# Design review: a nanobody against an Amnibacterium metalloprotease

The target was a metalloprotease from Amnibacterium, possibly a single domain of it.

Target sequence: MSVLRVVVTRSGGFAGLTATTEVDDPDEAERITEAVHRAAGSPAGNRRDDFVYEFTIVTTTETEHVELTGAQVPAEVRARLR

Starting nanobody, numbered sequentially rather than by an antibody scheme: QVQLVESVGGLVQPGDSLRLSCAASGPTFSNLSMAWFRQVPGKEREFVSHITRLGFPLYADSVEGRFTISRDSAKRTVYLQMNTLAPEDTAAYYCAASSRRIVRIENTESYDSWGQGTLVTVSS

Structure prediction before any mutation:
Amino acid sequence: MSVLRVVVTRSGGFAGLTATTEVDDPDEAERITEAVHRAAGSPAGNRRDDFVYEFTIVTTTETEHVELTGAQVPAEVRARLR
Amino acid sequence: QVQLVESVGGLVQPGDSLRLSCAASGPTFSNLSMAWFRQVPGKEREFVSHITRLGFPLYADSVEGRFTISRDSAKRTVYLQMNTLAPEDTAAYYCAASSRRIVRIENTESYDSWGQGTLVTVSS
Repeated sequence: MSVLRVVVTRSGGFAGLTATTEVDDPDEAERITEAVHRAAGSPAGNRRDDFVYEFTIVTTTETEHVELTGAQVPAEVRARLR
Repeated sequence: QVQLVESVGGLVQPGDSLRLSCAASGPTFSNLSMAWFRQVPGKEREFVSHITRLGFPLYADSVEGRFTISRDSAKRTVYLQMNTLAPEDTAAYYCAASSRRIVRIENTESYDSWGQGTLVTVSS
């Protein structure tokens, strides 16, 4: 199973605006997926900001949807949305 | 505990359109991702479409371009607009919901709540 791409959607802030980015580089998509799975294995924690992050992880065999709070998202992933 | 109620399906002709709705009651609708599955007798439930909590739509290859999933938070309802229907779309259609943070979209076991199902028949 190889990660083909990851779509990241951030929602929240003013008026519930969304931002979306797609990660198509396989090495980067795999790194992000690993970080997302590691974060999702921890307690969700309290919500520290207004943003919710959705990850759509497309692999050769399945599609996985993961939701994280901003506190759970690695800084380098958040930087790609800005 | 979430209850899901699908609209009445129907009997239609090939090439027709039909819109299904699924009303959700119980806990906050905004915490749910939603999906449609379908089942032909003697076969497993087949993934049709999924919509995330934030409204991002996903489709099975067999329906992409013909079906559109959407959600309306004010009405606590998910819709499936089915266009260009063909006899192979004949099935019982089920609405499903998940409150989980990790959902394998095509996997029925990722969904915590299911509707009773509604029959859509496309005449041959």

All structures and binding effects described here were computed, and none were measured.

## L58F, R101N and R104H

Combining L58F, R101N and R104H made predicted binding far weaker than that of the starting design, the initial template. No reliable pose emerged. In the template, binder Leu58 in CDR2 packed against target Thr56. In CDR3, Arg101 hydrogen-bonded to the backbone of target Ala40, Ser42 and Glu67, and Arg104 formed a salt bridge with target Glu62. Removing both arginines near acidic residues may have been costly, but no mutation was isolated.

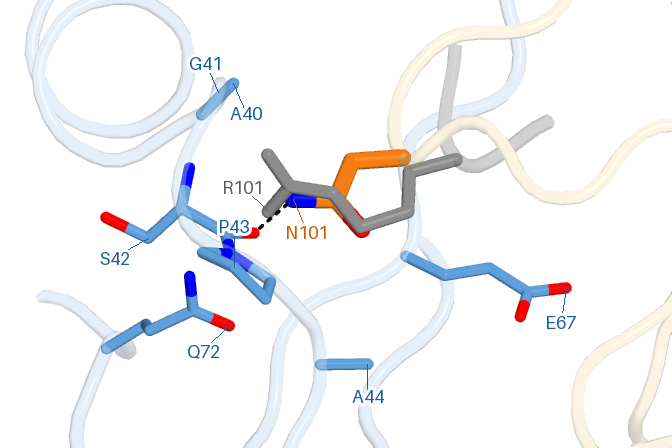
R101N near target Ala40, Ser42 and Glu67, with the old side chain gray, the new one orange and target residues blue. Dashes in these pictures mark polar contacts in a single prediction; a bond that most other predictions lack is treated as absent in the text.

## L54A

L54A, in CDR2, left predicted affinity about the same. Alanine gave up leucine's packing against target Ser11 and Glu54, and binder Thr52 also lost its packing on that glutamate. The backbone hydrogen bond to target Glu54 survived, suggesting that the main chain mattered more here than side-chain bulk.

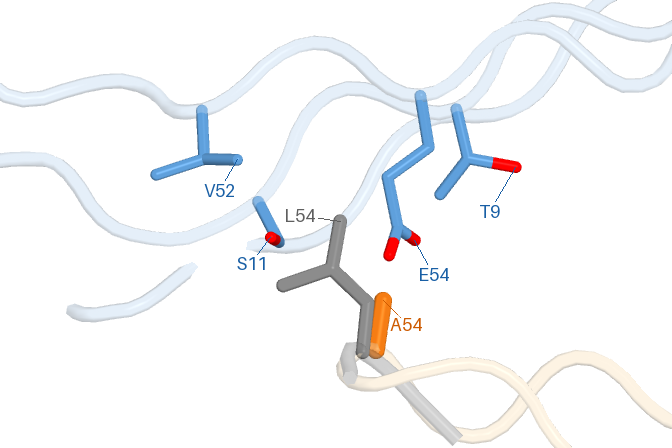
L54A beside target Ser11 and Glu54.

## I102T

With I102T in CDR3, predicted affinity rose, and the variant became the template. Isoleucine had packed against target Ala40, Glu64 and Val66, whereas threonine kept only Glu64. A smaller, more polar residue might have suited that acidic neighbor, but the contacts alone did not explain the gain.

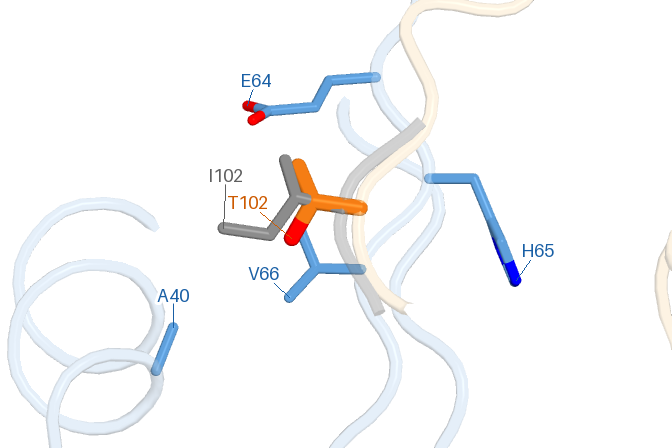
I102T among target Ala40, Glu64 and Val66.

## L58Q

L58Q made no appreciable difference to predicted binding and was not kept. Leucine's packing on target Thr56 gave way to glancing contacts with target Arg5 and Thr56, while binder His50 gained packing on target His65. A hydrophobic side chain seemed optional here.

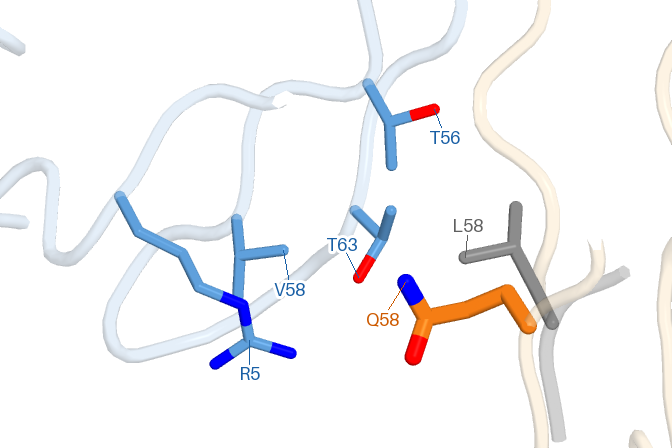
L58Q near target Arg5 and Thr56.

## I105L

The CDR3 mutation I105L was computed to be neutral, so the template stood. Leucine kept the backbone hydrogen bond and packing with target Thr63 and added packing on target His65. Losses elsewhere may have offset this: binder Arg53 lost its backbone bond to target Glu54 and packing on target Glu67, and binder Glu106 lost a hydrogen bond to target Thr63.

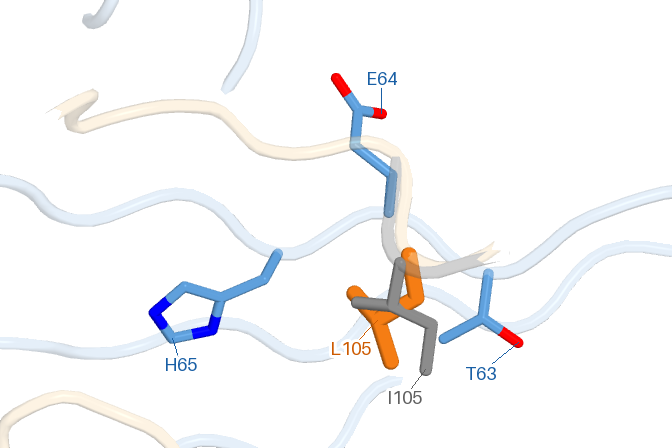
I105L alongside target Thr63 and His65.

## R53Y and F56Y

The CDR2 variant carrying R53Y and F56Y was much less likely to bind, by the model, and had no dependable pose. Binder Arg53 had formed a salt bridge with target Glu67, and binder Phe56 had packed on target Val7. The mutations removed a complementary charge and added a hydroxyl near a nonpolar contact; either could have hurt.

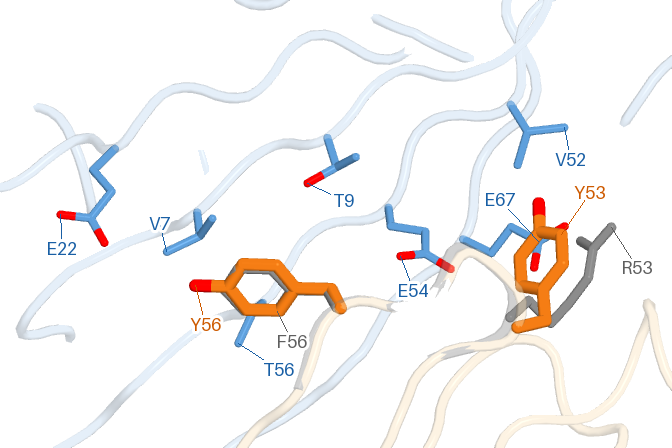
R53Y and F56Y laid onto the template's pose, near target Val7, Glu54 and Glu67.

## T52S and R53V

Together, T52S and R53V strengthened predicted binding, and both were carried forward. In CDR2, Ser52 kept the hydrogen bond to target Glu54 but shed threonine's packing on target Glu54 and His65. Binder Val53 retained the backbone bond to target Glu54 while losing arginine's contacts with target Glu67, so that salt bridge appeared dispensable. New packing, of binder Phe56 on target Thr56 and binder Arg101 on target Ala44, may have compensated.

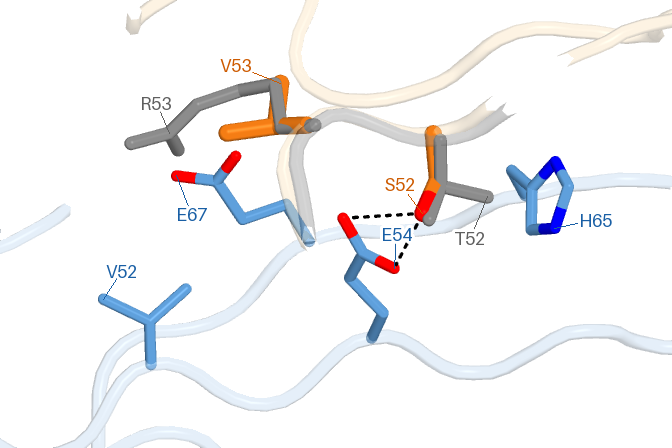
T52S and R53V near target Glu54, His65 and Glu67.

## N31F, T102V and V103R

Predicted affinity fell sharply with N31F, T102V and V103R, and the complex could not be modelled with confidence. Binder Asn31 in CDR1 had touched target Arg47, binder Thr102 had packed on target Glu64, and binder Val103 had paired backbone to backbone with target His65. Replacing a strand-favoring valine with a long, charged arginine may have disturbed that pairing, though the other mutations could also have been responsible.

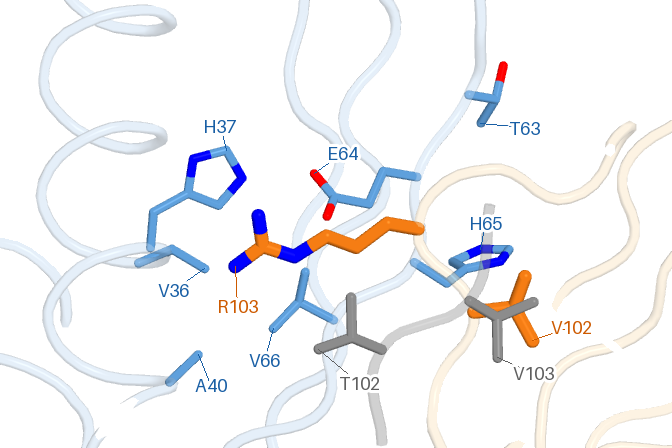
T102V and V103R laid onto the template's pose, near target Glu64, His65 and Val66.

## H50K, F56Y and R104K

The combination of H50K, F56Y and R104K was computed to be highly unfavorable, leaving no credible pose. In the template, binder His50 only grazed target His65, binder Phe56 packed on target Val7 and Thr56, and binder Arg104 paired with target Glu62. F56Y had now appeared in two heavy predicted losses, which cast suspicion on it without isolating it.

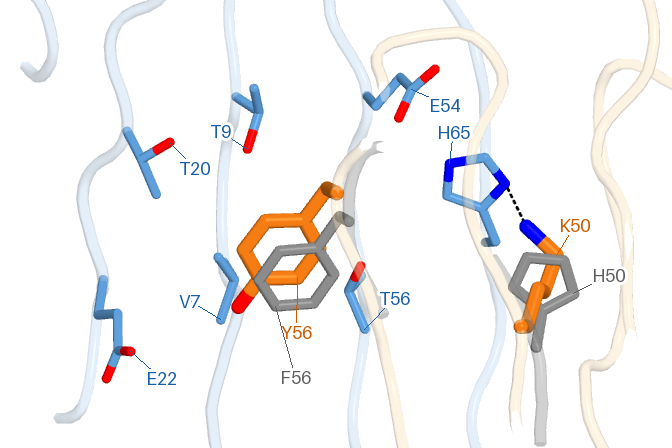
H50K and F56Y near target Val7, Thr56 and His65.

## E106I

Predicted binding was weaker with E106I in CDR3. The glutamate had packed against target Glu62 and Thr63 and hydrogen-bonded to that threonine, including its backbone. Isoleucine, whose side chain cannot form such bonds, made no lasting contact. The position seemed to need a hydrogen-bond acceptor.

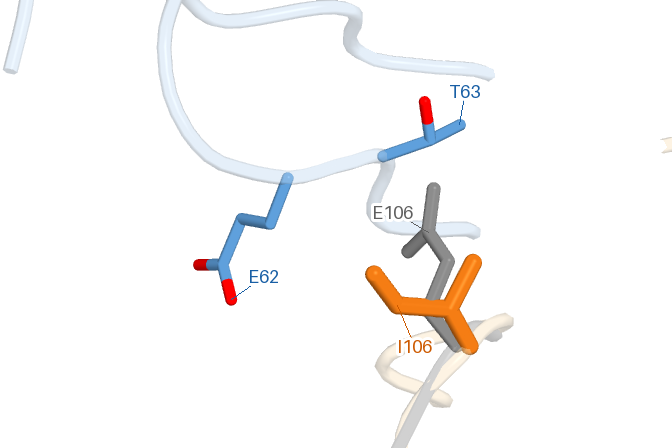
E106I beside target Glu62 and Thr63.

## T102N

T102N lowered predicted affinity. Asparagine packed on target Val66 instead of Glu64, and binder Arg101 lost its packing on target Ala44. Polarity alone therefore seemed unlikely to explain threonine's earlier advantage; its compact, branched shape may also have suited a segment running along a target strand.

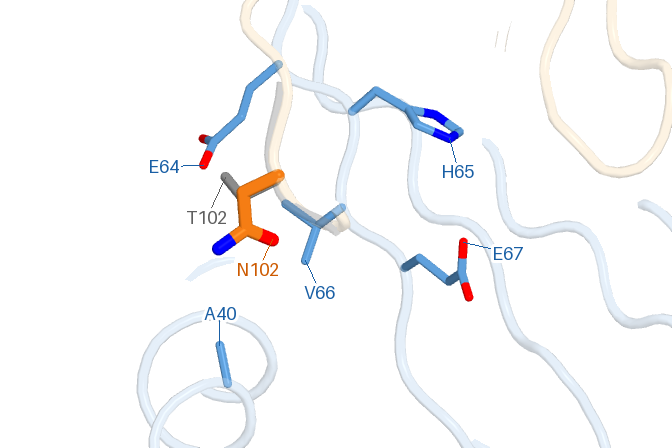
T102N near target Glu64 and Val66.

## S52T and N107R

With S52T and N107R, predicted affinity held level, and neither mutation was adopted. Binder Thr52 kept the hydrogen bond to target Glu54 and recovered packing on target Glu54 and His65. Arg107 in CDR3 formed a salt bridge with target Glu62, where asparagine had made no steady contact. The added contacts brought no net predicted benefit.

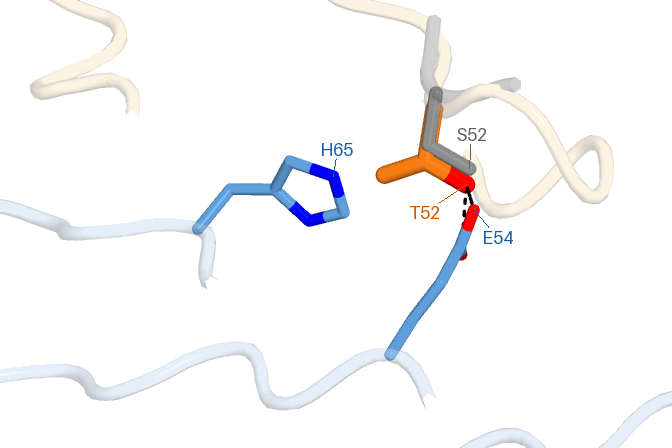
S52T beside target Glu54 and His65.

## S52T, R101K and E106R

The model made the variant with S52T, R101K and E106R less likely to bind. Binder Thr52 again added packing. Binder Lys101 preserved arginine's backbone bond and salt bridge with target Glu67 but lost its packing on target Ala44. Binder Arg106 merely brushed target Thr63, forfeiting glutamate's hydrogen bonds. Binder Thr102 gained target Val66 as a contact, while binder Phe56 lost target Thr56. The result echoed E106I, making position 106 a plausible but unproven cause.

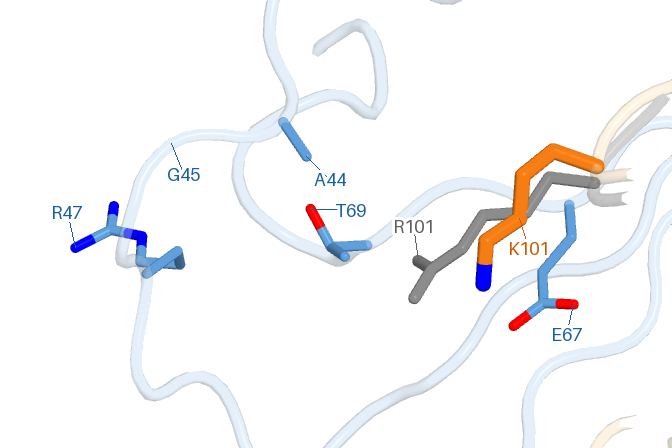
R101K near target Ala44, Arg47 and Glu67.

## S33K

S33K, in CDR1, was computed to be favorable and joined the template. Serine had made no persistent contact, whereas lysine reached target His65 and Glu67, packing on both and forming a salt bridge with the glutamate. Binder Arg101 gained a hydrogen bond to the backbone of target Glu67 and moved away from target Ala44 and the like-charged Arg47. The new charge pair and reduced repulsion probably both helped.

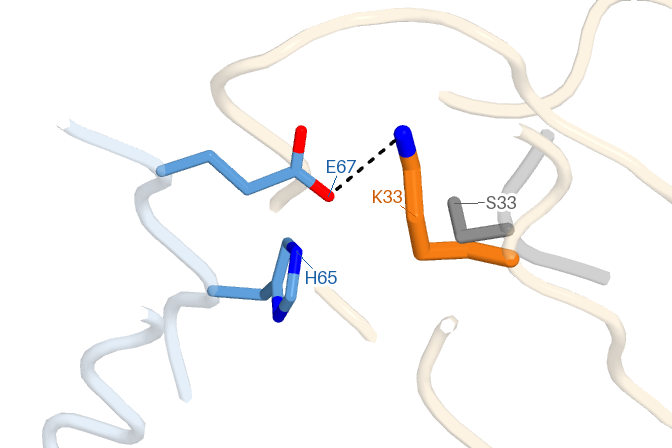
S33K beside target His65 and Glu67.

## K33Y, R104K and I105L

Predicted binding was much weaker after K33Y, R104K and I105L. Binder Tyr33 still packed on target His65 but traded the Glu67 salt bridge for a hydrogen bond to target Glu54. Binder Lys104 kept the salt bridge with target Glu62, and binder Leu105 kept isoleucine's contacts. In CDR2, Val53 and Leu54 lost their backbone bonds to target Glu54, and Phe56 lost its packing on target Val7. Tyrosine may have displaced that loop, although it was not tested alone.

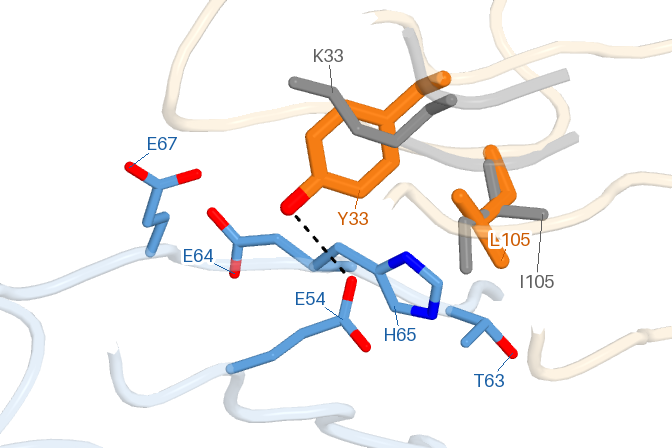
K33Y and I105L near target Glu54, Thr63, His65 and Glu67.

## S52E, V53R and T102I

Predicted affinity rose with S52E, V53R and T102I, giving a new template. Binder Glu52 replaced serine's bond to target Glu54 with hydrogen bonds to target Thr56 and His65, and packed on target Glu54 and His65. Binder Arg53 regained its salt bridge with target Glu67 and packed on target Val52, Glu54 and Glu67. Binder Ile102, like threonine, touched only target Glu64, while binder Leu54 gained packing on target Arg10 and Thr18.

Binder Glu52 sat close to the like-charged target Glu54, a repulsion that the binder's Lys33 and Arg53 may have softened. No single mutation could be credited.

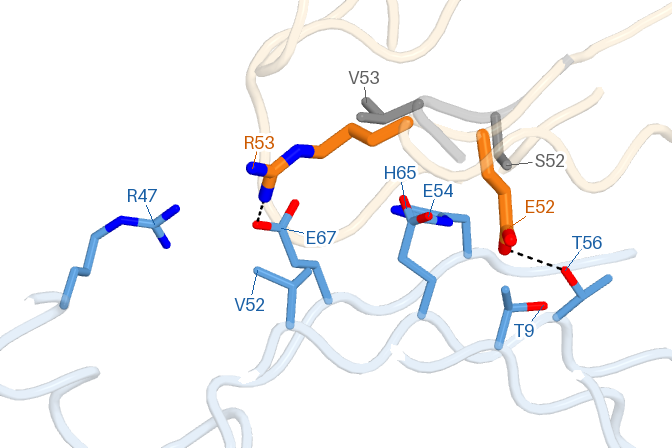
S52E and V53R near target Glu54, Thr56, His65 and Glu67.

## N107Q

N107Q left predicted binding essentially unchanged and was set aside. Glutamine made only a faint contact with target Glu62, where asparagine had no steady one. As with the earlier arginine, the position appeared peripheral.

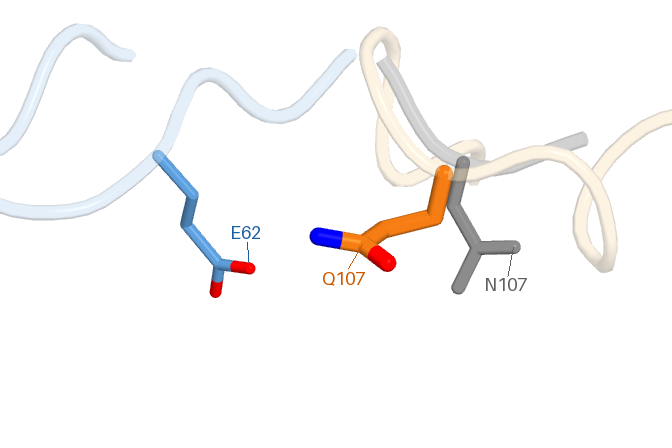
N107Q near target Glu62.

## K33Q, V103Y and I105H

By the model, K33Q, V103Y and I105H together made binding far less likely, with no trustworthy pose. Glutamine removed the charge that had paired with target Glu67. Binder Val103 and Ile105 had packed against the target strand and bonded to its backbone at His65 and Thr63, respectively. Their ring-bearing replacements may have fitted poorly, but the effects could not be separated.

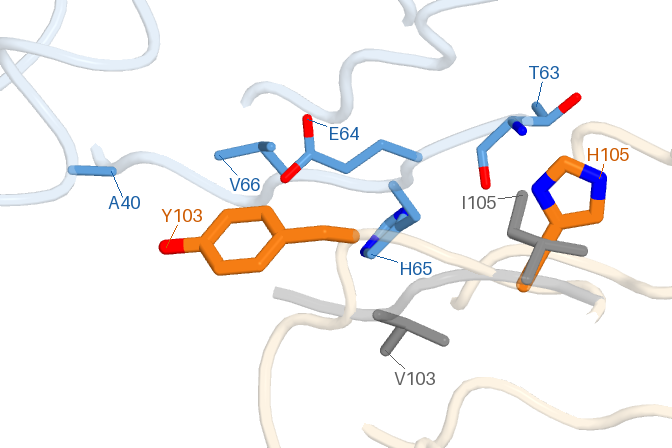
V103Y and I105H laid onto the template's pose, along target Thr63, Glu64 and His65.

## What this target wants from a binder

The best design was the variant made with S52E, V53R and T102I. It had a confidently modelled interface and far stronger predicted binding than the start. Because Arg53 and Ile102 had reverted, it differed from the starting nanobody only by S33K and T52E.

Final sequence: QVQLVESVGGLVQPGDSLRLSCAASGPTFSNLKMAWFRQVPGKEREFVSHIERLGFPLYADSVEGRFTISRDSAKRTVYLQMNTLAPEDTAAYYCAASSRRIVRIENTESYDSWGQGTLVTVSS

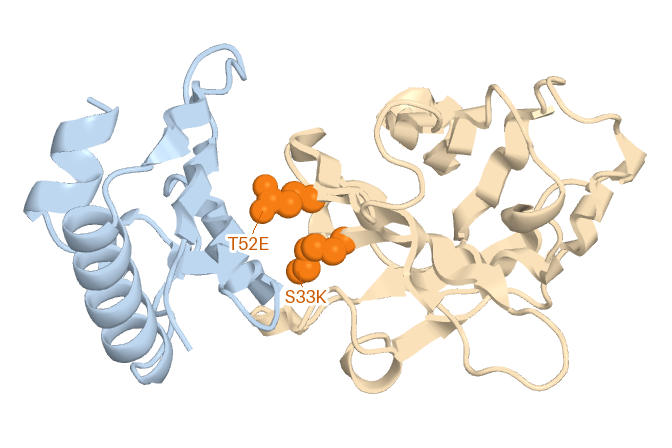
The final complex, with the target pale blue, the binder pale orange and side chains that differ from the start as orange spheres.

The predictions favored a CDR3 paired along the target's strand, with binder residues 101, 103 and 105 bonding to the backbone of target Glu67, His65 and Thr63. Suitable side chains were valine at 103, isoleucine or leucine at 105, and branched threonine or isoleucine at 102. Binder Glu106 supplied an acceptor for target Thr63.

They also favored positive charge facing the target's glutamates: binder Lys33, and less certainly Arg53, toward Glu67, and binder Arg104 toward Glu62. In CDR2, the favored arrangement kept backbone bonds from positions 53 and 54 to target Glu54, a hydrogen-bonding side chain at 52, and Phe56 against target Val7. Binder positions 54, 58 and 107 tolerated the single mutations tried.

The clearest mutations to avoid were E106I and T102N, each computed to be unfavorable alone. Tyrosine at binder position 56, bulky replacements at 103, and loss of Lys33 or Arg104 accompanied large predicted losses, but only in combinations, so those warnings were less certain.